Student: The target is an NAD(P)-binding domain-containing protein from Lactobacillaceae, with this sequence: MATVLVIGSHGRVGQRIVKKLANAGQDVVAGFRSPDQFETVAGLANVTPAVFDLAANELTMVDFLNQQKIDQVVFSAGAGGKGGAERTVDIDLDGAVKTMDAAKKAEIQHYVMVSAAGADDRTRWEKSGIYTYFVLKHYADRILRQTGLPATIVRPTSLTDDAGTGRVSLNVDFDQGPLSIARDDVADFVVAVLAHDNTINKTYDLTAGDQAIQDLF

The starting design is a 90-residue minibinder: FYFFPIYPFEDEDGDPGIDKFYDKINELQYKLYEDVNMDEDQREQVMEIINEKIQYVMENGDDLDEEELEELFEELKEKVEEVLGEELEI

Co-folded model of the target and the binder:
């Protein structure tokens, strides 16, 4: 079984990804910014909590990936709509890019980025009230594509804590919607992506819908 | 739903006050979609009100406690209700 590092395991999507991977019998390293957060995954079999600080330098990250024998990486961290543009630069852009460079050097077999729907549509960024956020997500995605990593970009719409349906749509209609998706369905989708090589080098806009996740790949 | 911005935020550290604020924004957007007819001018005013408050929280939310964030949402809700001429149940 592949060992999966989940960066951003304290986030509400990240927690769900960790739980679903663990329940499937995967070995998971749950990445947290500090040990105070380790209780998040208490009681989960096959899950090892670890500090994975996005402020660390690339070489520290490479050493971590090699020491923990990480095969796959999920990036589910973000600034959380706080701390201004500086925090989004530090986490969503620079933090992410350092993990991409480290993953490339450590020969990670599959890198999955949790990004944002509409990250290639500049006209929507201008109307969003969070223009800089989308600029930074866009360039993180673009840099990922240029690394040569075996990578998948998952771009959910607005996240809810509603119960998961096991169903999504990959055809997001930004004018008609729906423009929200349960975090549980995003996590199920990410787990499915990790299990299927035909998702490598694909970008998926993802929203609520009627396509069963188990049938997509 | 073009007039409703997408907020796919995740936070590596977690912040219950901030998380709750954005969750309530998503609930407001859903309510506006399902239950409210807006003309073009109302849509633009509502979008501007929401965007202005989102921008404020993005820049300043770290300095606000949960109660202050609740007050900001209620202020936003009141401004939206004023534009619509009706109360919203959220």
């Amino acid at each position: 079984m592949a060992t999966v590092l989940v960066i951003g395991s304290h986030g509400r999507v990240g927690q769900r990804i960790v739980k679903k991977l663990a329940n499937a019998g995967q070995d998971v390293v749950a990445g947290f910014r500090s040990p105070d957060q380790f209780e998040t995954v208490a009681g989960l079999a096959n899950v090892t909590p670890a500090v994975f600080d996005l402020a660390a330098n690339e070489l520290t990250m490479v050493d971590f990936l090699n020491q923990q024998k990480i095969d796959q990486v999920v990036f589910s961290a973000g600034a959380g709509g706080k701390g201004g543009a500086e925090r989004t630069v530090d986490i969503d852009l620079d933090g992410a890019v350092k993990t991409m460079d480290a993953a490339k050097k450590a020969e990670i077999q599959h890198y999955v980025m949790v990004s944002a729907a509409g990250a290639d549509d500049r006209t929507r960024w201008e109307k969003s009230g969070i223009y800089t956020y989308f600029v930074l997500k866009h360039y993180a995605d673009r840099i990922l594509r240029q690394t040569g990593l075996p990578a998948t970009i998952v771009r959910p719409t607005s996240l809810t804590d509603d119960a998961g349906t096991g169903r999504v749509s990959l055809n997001v209609d930004f004018d008609q919607g729906p423009l929200s998706i349960a975090r549980d369905d995003v996590a199920d989708f990410v787990v499915a992506v990790l299990a299927h090589d035909n998702t490598i080098n694909k970008t998926y806009d993802l929203t609520a819908g009627d396509q069963a996740i188990q049938d997509l790949f | 739903f073009y007039f409703f911005p997408i907020y796919p935020f995740e936070d590596e550290d977690g912040d219950p006050g901030i998380d709750k604020f954005y969750d309530k924004i998503n609930e407001l957007q859903y309510k506006l979609y399902e239950d409210v007819n807006m003309d073009e001018d109302q849509r633009e005013q509502v979008m501007e009100i929401i965007n202005e408050k989102i921008q404020y929280v993005m820049e300043n939310g770290d300095d606000l406690d949960e109660e202050e964030l609740e007050e900001l949402f209620e202020e936003l809700k009141e401004k939206v209700e004023e534009v619509l001429g009706e109360e919203l149940e959220i």

What does the site look like?

Tutor: The binder's opening loop lies along the target's glycine-rich stretch from Gly78 to Gly84. Its Phe9 meets the target's Ile130 and Tyr133, while its acidic residues pair with the target's Arg33, Lys82, Arg87 and Arg183. Helices 1 and 2 add further contacts. All the structures and binding outcomes we discuss are computed, not measured.

Student: The first round makes Y2E and N26L. Binder Tyr2 rests against target Arg124 and Lys127, and Asn26, in helix 1, grazes target Ser158 and Leu159. What happens?

Tutor: Computed binding holds steady, so the starting design remains the current lead. Glu2 only brushes target Lys127, Leu26 settles against target Ser158, and binder Glu10 loses its salt bridge to target Arg183. Gains and losses may cancel.

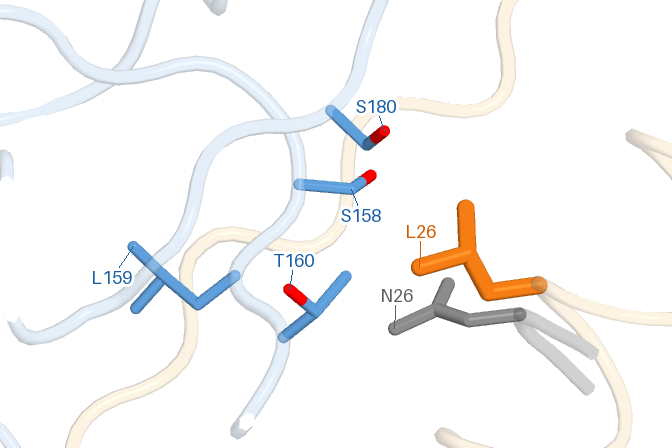
N26L near target Ser158, Leu159 and Ser180, with the old side chain gray, the new one orange and target residues blue. These views use one predicted model apiece and draw its polar contacts as dashes; some don't hold up in repeat predictions, and the text doesn't count them.

Student: Next come N51I and E59A in helix 2. Asn51 hydrogen-bonds to the target's Lys127 backbone and touches its Gly129, while Glu59 skims its Gly84.

Tutor: Predicted binding is about the same, and neither is kept. Ile51 lies against target Ser128 and Gly129, and Ala59 has no lasting contact. Nonpolar contact may stand in for the hydrogen bond.

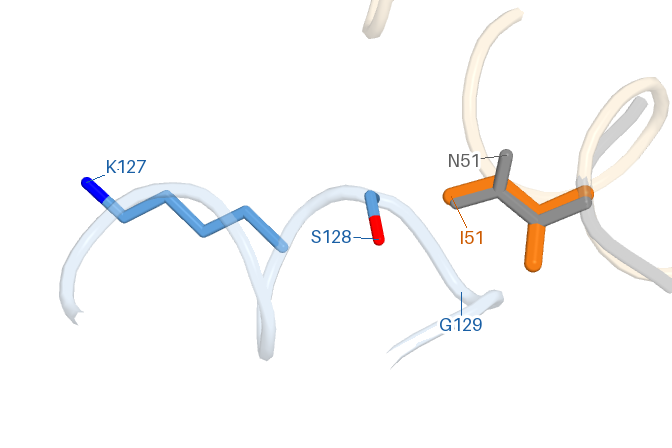
N51I beside target Lys127, Ser128 and Gly129.

Student: What about E12L? This loop glutamate leans on target Arg33 and shares a backbone hydrogen bond with target Gly78.

Tutor: It is neither a better nor a poorer predicted binder. Leu12 reaches target Ile91 and retains the backbone bond, which probably matters more than the charge.

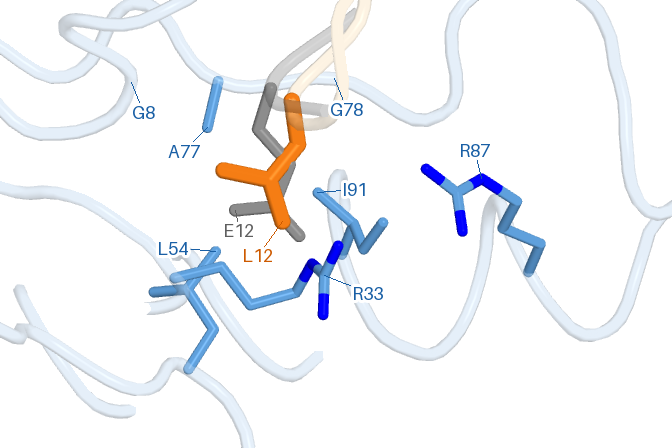
E12L among target Arg33, Gly78 and Ile91.

Student: Now F9W with E10Q. Phe9 sits against target Gly80, Gly81, Ile130 and Tyr133. Glu10 hydrogen-bonds to the target backbone at Arg12, Val13 and Gly80, and pairs with its Arg183.

Tutor: Computed binding hardly moves, so both are dropped. Trp9 meets the same partners, suggesting room for a larger ring. Gln10 gives up the salt bridge but keeps the Gly80 backbone bond and hydrogen-bonds to target Ser76, which may compensate.

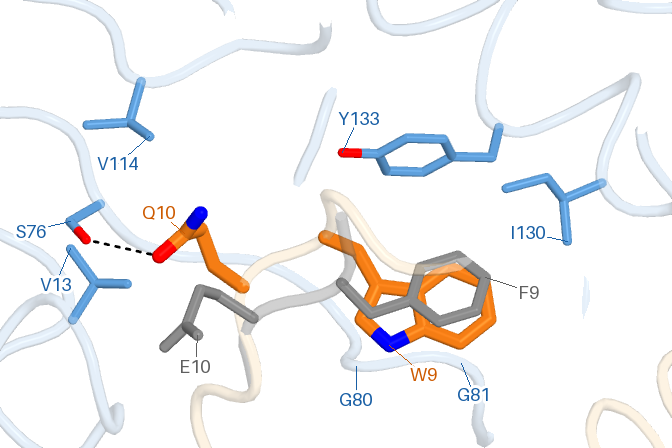
F9W and E10Q with target Val13, Ser76, Gly80, Ile130 and Tyr133.

Student: And F1G with Y2F? Phe1 has a backbone bond to target Asp175 and touches target Leu179, while Tyr2 lies by target Arg124 and Lys127.

Tutor: The prediction is essentially unchanged. Both new residues merely graze target Asp175, and binder Tyr33 gains a hydrogen bond to the target's Gly177 backbone. The tip of the chain seems dispensable as an anchor.

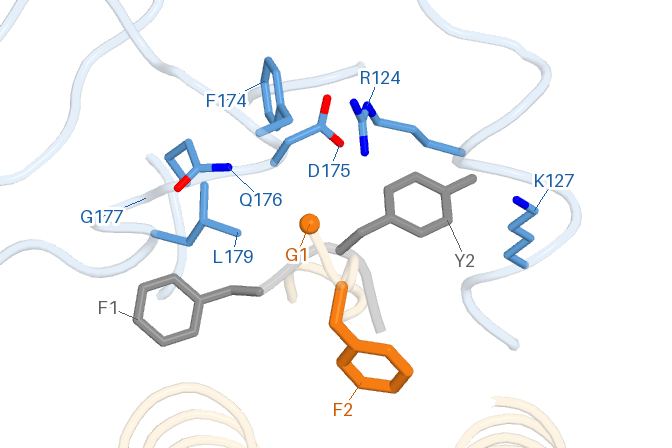
F1G and Y2F near target Arg124, Lys127, Asp175 and Leu179.

Student: D11N removes a loop charge that forms salt bridges with target Lys82 and Arg87. How does it fare?

Tutor: Computed binding stays level. Asn11 still touches target Gly80, and binder Asp62 now pairs with Lys82. Nearby acids may cover for the missing charge.

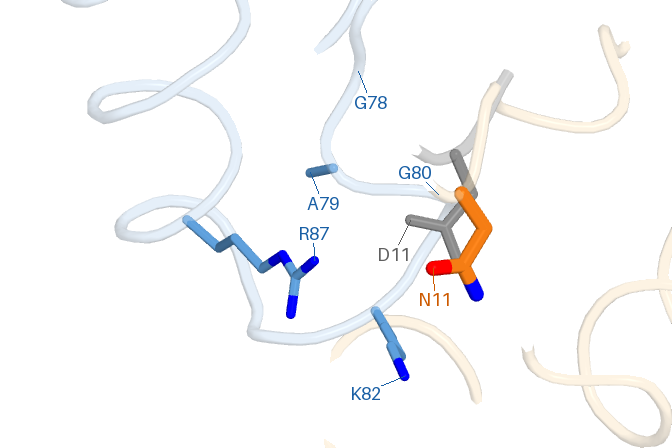
D11N beside target Gly80, Lys82 and Arg87.

Student: Then Y30Q, in helix 1, where the tyrosine has no consistent contact with the target?

Tutor: This is a better predicted binder and becomes the current lead. Gln30 lightly touches target Ser180. Elsewhere, binder Phe3 gains contact with target Arg124, and binder Ile6 with target Ser158. A slimmer, flexible polar side chain may let the helix and loop seat better, though such light contact doesn't fully explain the gain.

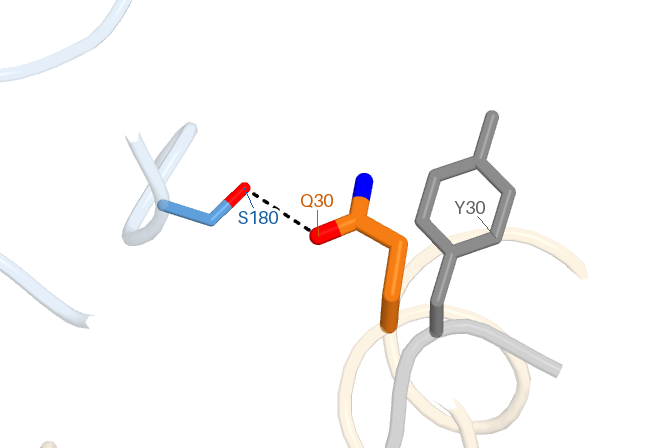
Y30Q next to target Ser180.

Student: With Gln30 in place, what does N51T do? Asn51 still bonds to the target's Lys127 backbone.

Tutor: It leaves predicted binding where it was. Thr51 lacks that bond and rests against target Ser128 and Gly129, much as isoleucine does.

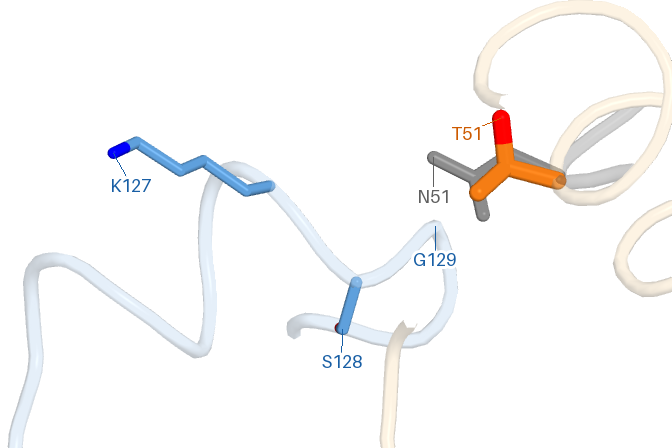
N51T with target Lys127, Ser128 and Gly129.

Student: And N51V, replacing that same hydrogen-bonding asparagine?

Tutor: There is no real difference in computed binding, so Asn51 stays. Val51 touches just Gly129 of the target. Taken together, the variants suggest that this position accepts modest side chains, polar or not.

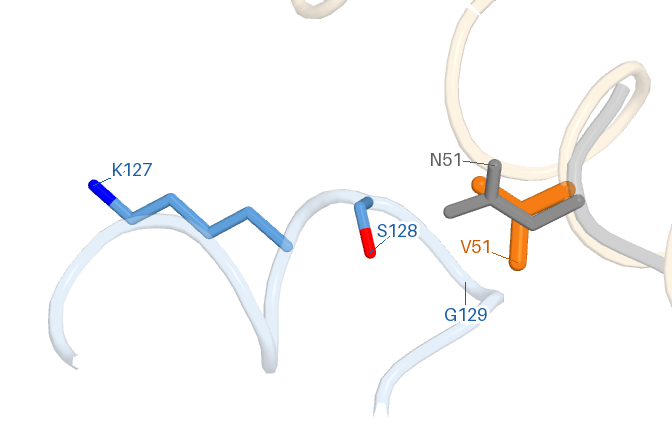
N51V with target Lys127, Ser128 and Gly129.

Student: I18V shortens a helix 1 residue that brushes target Gly80 and Lys82. Does that register?

Tutor: The design is a comparable predicted binder and isn't carried forward. Val18 skims the same residues and target Gly81. The missing methyl group probably contributes little to so loose a contact.

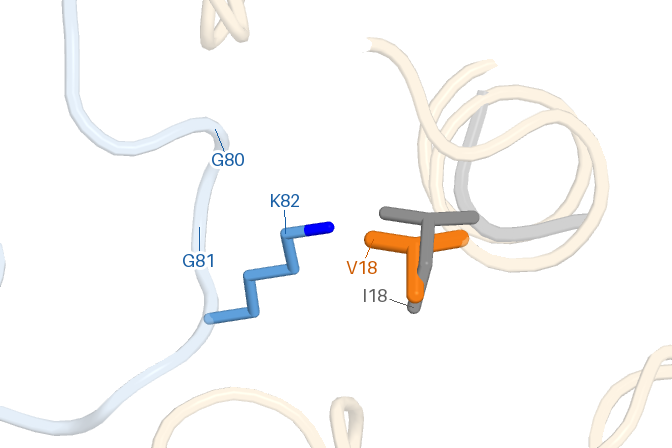
I18V near target Gly80, Gly81 and Lys82.

Student: What of E12I? In the current lead, Glu12 touches target Ile91 and has its backbone bond to target Gly78.

Tutor: Computed binding goes neither up nor down. Ile12 nestles against target Leu54 and Ala77 and preserves the backbone bond. That bond is common to glutamate, leucine and isoleucine, which may be why they score alike in the predictions.

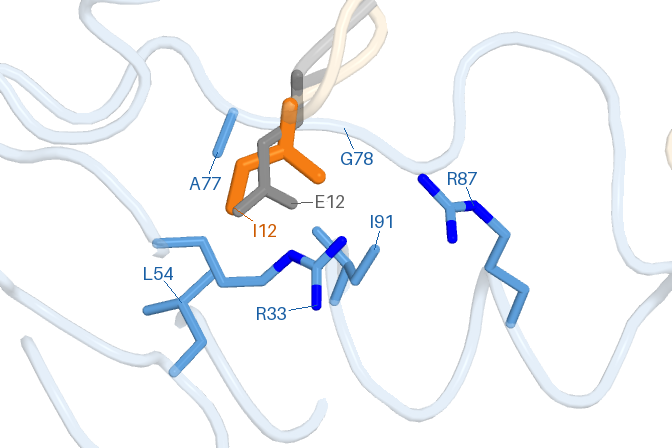
E12I among target Leu54, Ala77, Gly78 and Ile91.

Student: Next is V57Q, in helix 2. The valine makes only faint contact with target Gly81.

Tutor: The change is predicted to diminish binding and is discarded. Gln57 hydrogen-bonds to the Gly81 backbone, but binder Tyr22 loses its own bond there, and binder Asp15 loses its salt bridge to target Lys82. The longer polar side chain seems to compete with an existing arrangement, so a new hydrogen bond need not be a net gain.

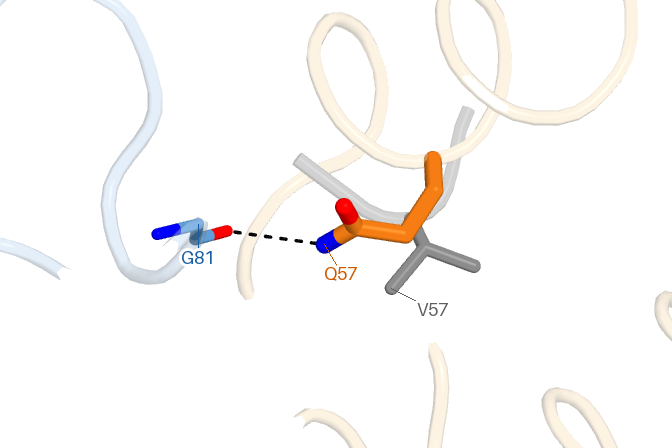
V57Q beside target Gly81.

Student: How about F1I with G14W? In the loop, Phe1 now just grazes target Asp175 and Gln176, and Gly14 grazes target His10.

Tutor: Computed binding goes down, and the current lead stands. Ile1 brushes target Asp175, and Trp14 lies against target Arg12. Binder Phe4 gains contacts while Phe3, Pro5 and Ile6 lose some. Glycine allows backbone angles that tryptophan resists, so the loop may be strained, but the changes come together and neither can be blamed alone.

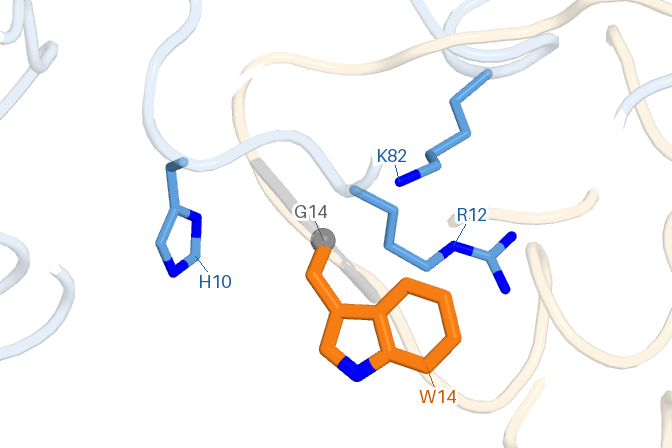
G14W near target His10, Arg12 and Lys82.

Student: I6V trims a loop residue in contact with target Thr157, Ser158, Phe174 and Leu179. What follows?

Tutor: Predicted binding is much the same, and Ile6 stays. Val6 retains only a light touch on Ser158, while binder Glu12 gains a salt bridge to target Arg33. That might offset the lost packing.

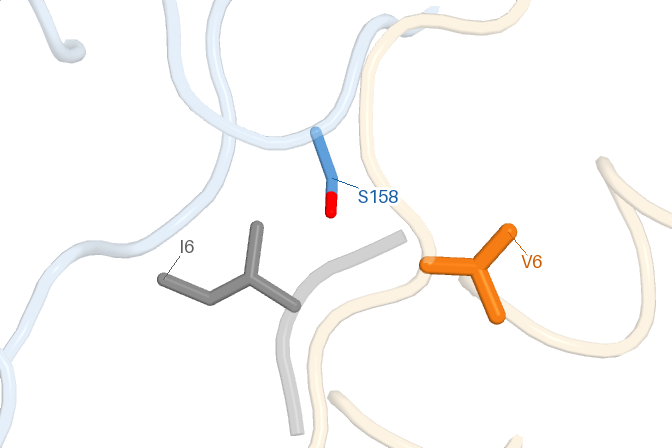
I6V near target Ser158, with the old binder laid onto the new pose.

Student: And M58Y, in helix 2? Met58 touches target Gly81 and Ile130, with backbone bonds to target Gly83 and Gly84.

Tutor: It makes no appreciable difference to computed binding and isn't kept. Tyr58 preserves those contacts, reaches target Tyr133, and hydrogen-bonds to target Thr88 and the Gly84 backbone. The ring evidently fits, but the contacts don't explain why it brings no gain.

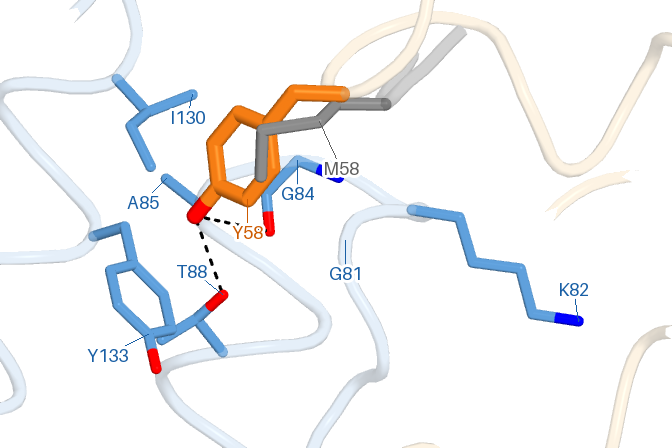
M58Y among target Gly81, Gly84, Thr88, Ile130 and Tyr133.

Student: Now P5L with N26V. In the current lead, Pro5 rests on target Ser128, and Asn26 hydrogen-bonds to the target's Leu159 backbone.

Tutor: The pair is predicted to boost binding, and both are kept. Val26 sits against target Ser158, which Leu5 only brushes. Binder Phe4 takes over from Phe3 at target Arg124 and reaches target Phe134. Removing proline may free the loop to shift, or valine may fit the helix contact well. Neither change is isolated, and similar Phe4 contacts appear in the poorer F1I and G14W design, so those alone can't explain it.

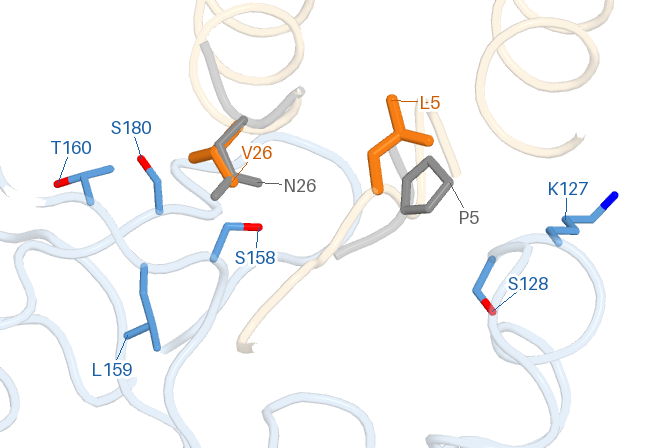
P5L and N26V near target Ser128, Ser158, Leu159 and Ser180.

Student: Which design is best overall?

Tutor: The one carrying P5L, N26V and Y30Q. It is a far better predicted binder than the start, and its interface is modelled with confidence.

Its sequence is: FYFFLIYPFEDEDGDPGIDKFYDKIVELQQKLYEDVNMDEDQREQVMEIINEKIQYVMENGDDLDEEELEELFEELKEKVEEVLGEELEI

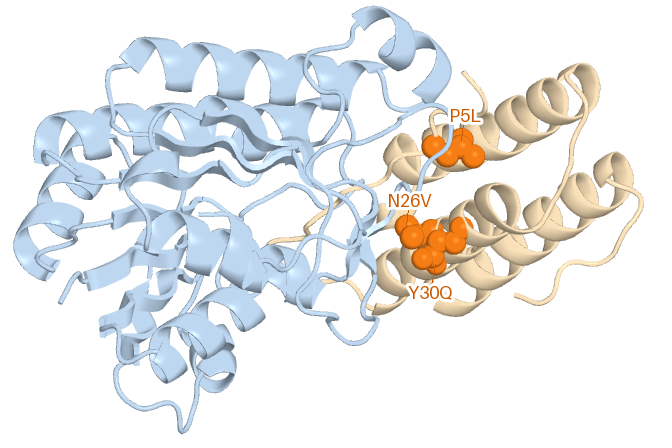
The final complex, with the target pale blue, the binder pale orange and side chains that differ from the start as orange spheres.

Student: So what does this target want from a binder?

Tutor: The predictions favor a loop that is nonpolar at one end and acidic at the other. Binder Phe4 meets target Arg124, Phe134 and Phe174, Ile6 meets target Phe174 and Leu179, and Pro8 and an aromatic ring at position 9 meet target Tyr133. Binder residues 10 to 13 face the target's Arg33, Lys82, Arg87 and Arg183, although the charges at 10, 11 and 12 each seem replaceable. Backbone bonds to target Gly78, Gly80, Gly83 and Gly84 survive the substitutions at binder positions 10, 12 and 58.

On helix 1, the predictions favor glutamine over tyrosine at position 30, where it finally hydrogen-bonds to target Ser180. They also favor Val26 against target Ser158, in combination with Leu5. Binder positions 18, 51 and 58 tolerate the alternatives tried without gain. They disfavor glutamine at 57, which appears to displace binder Tyr22's bond to target Gly81, and tryptophan in place of Gly14, at least alongside Ile1.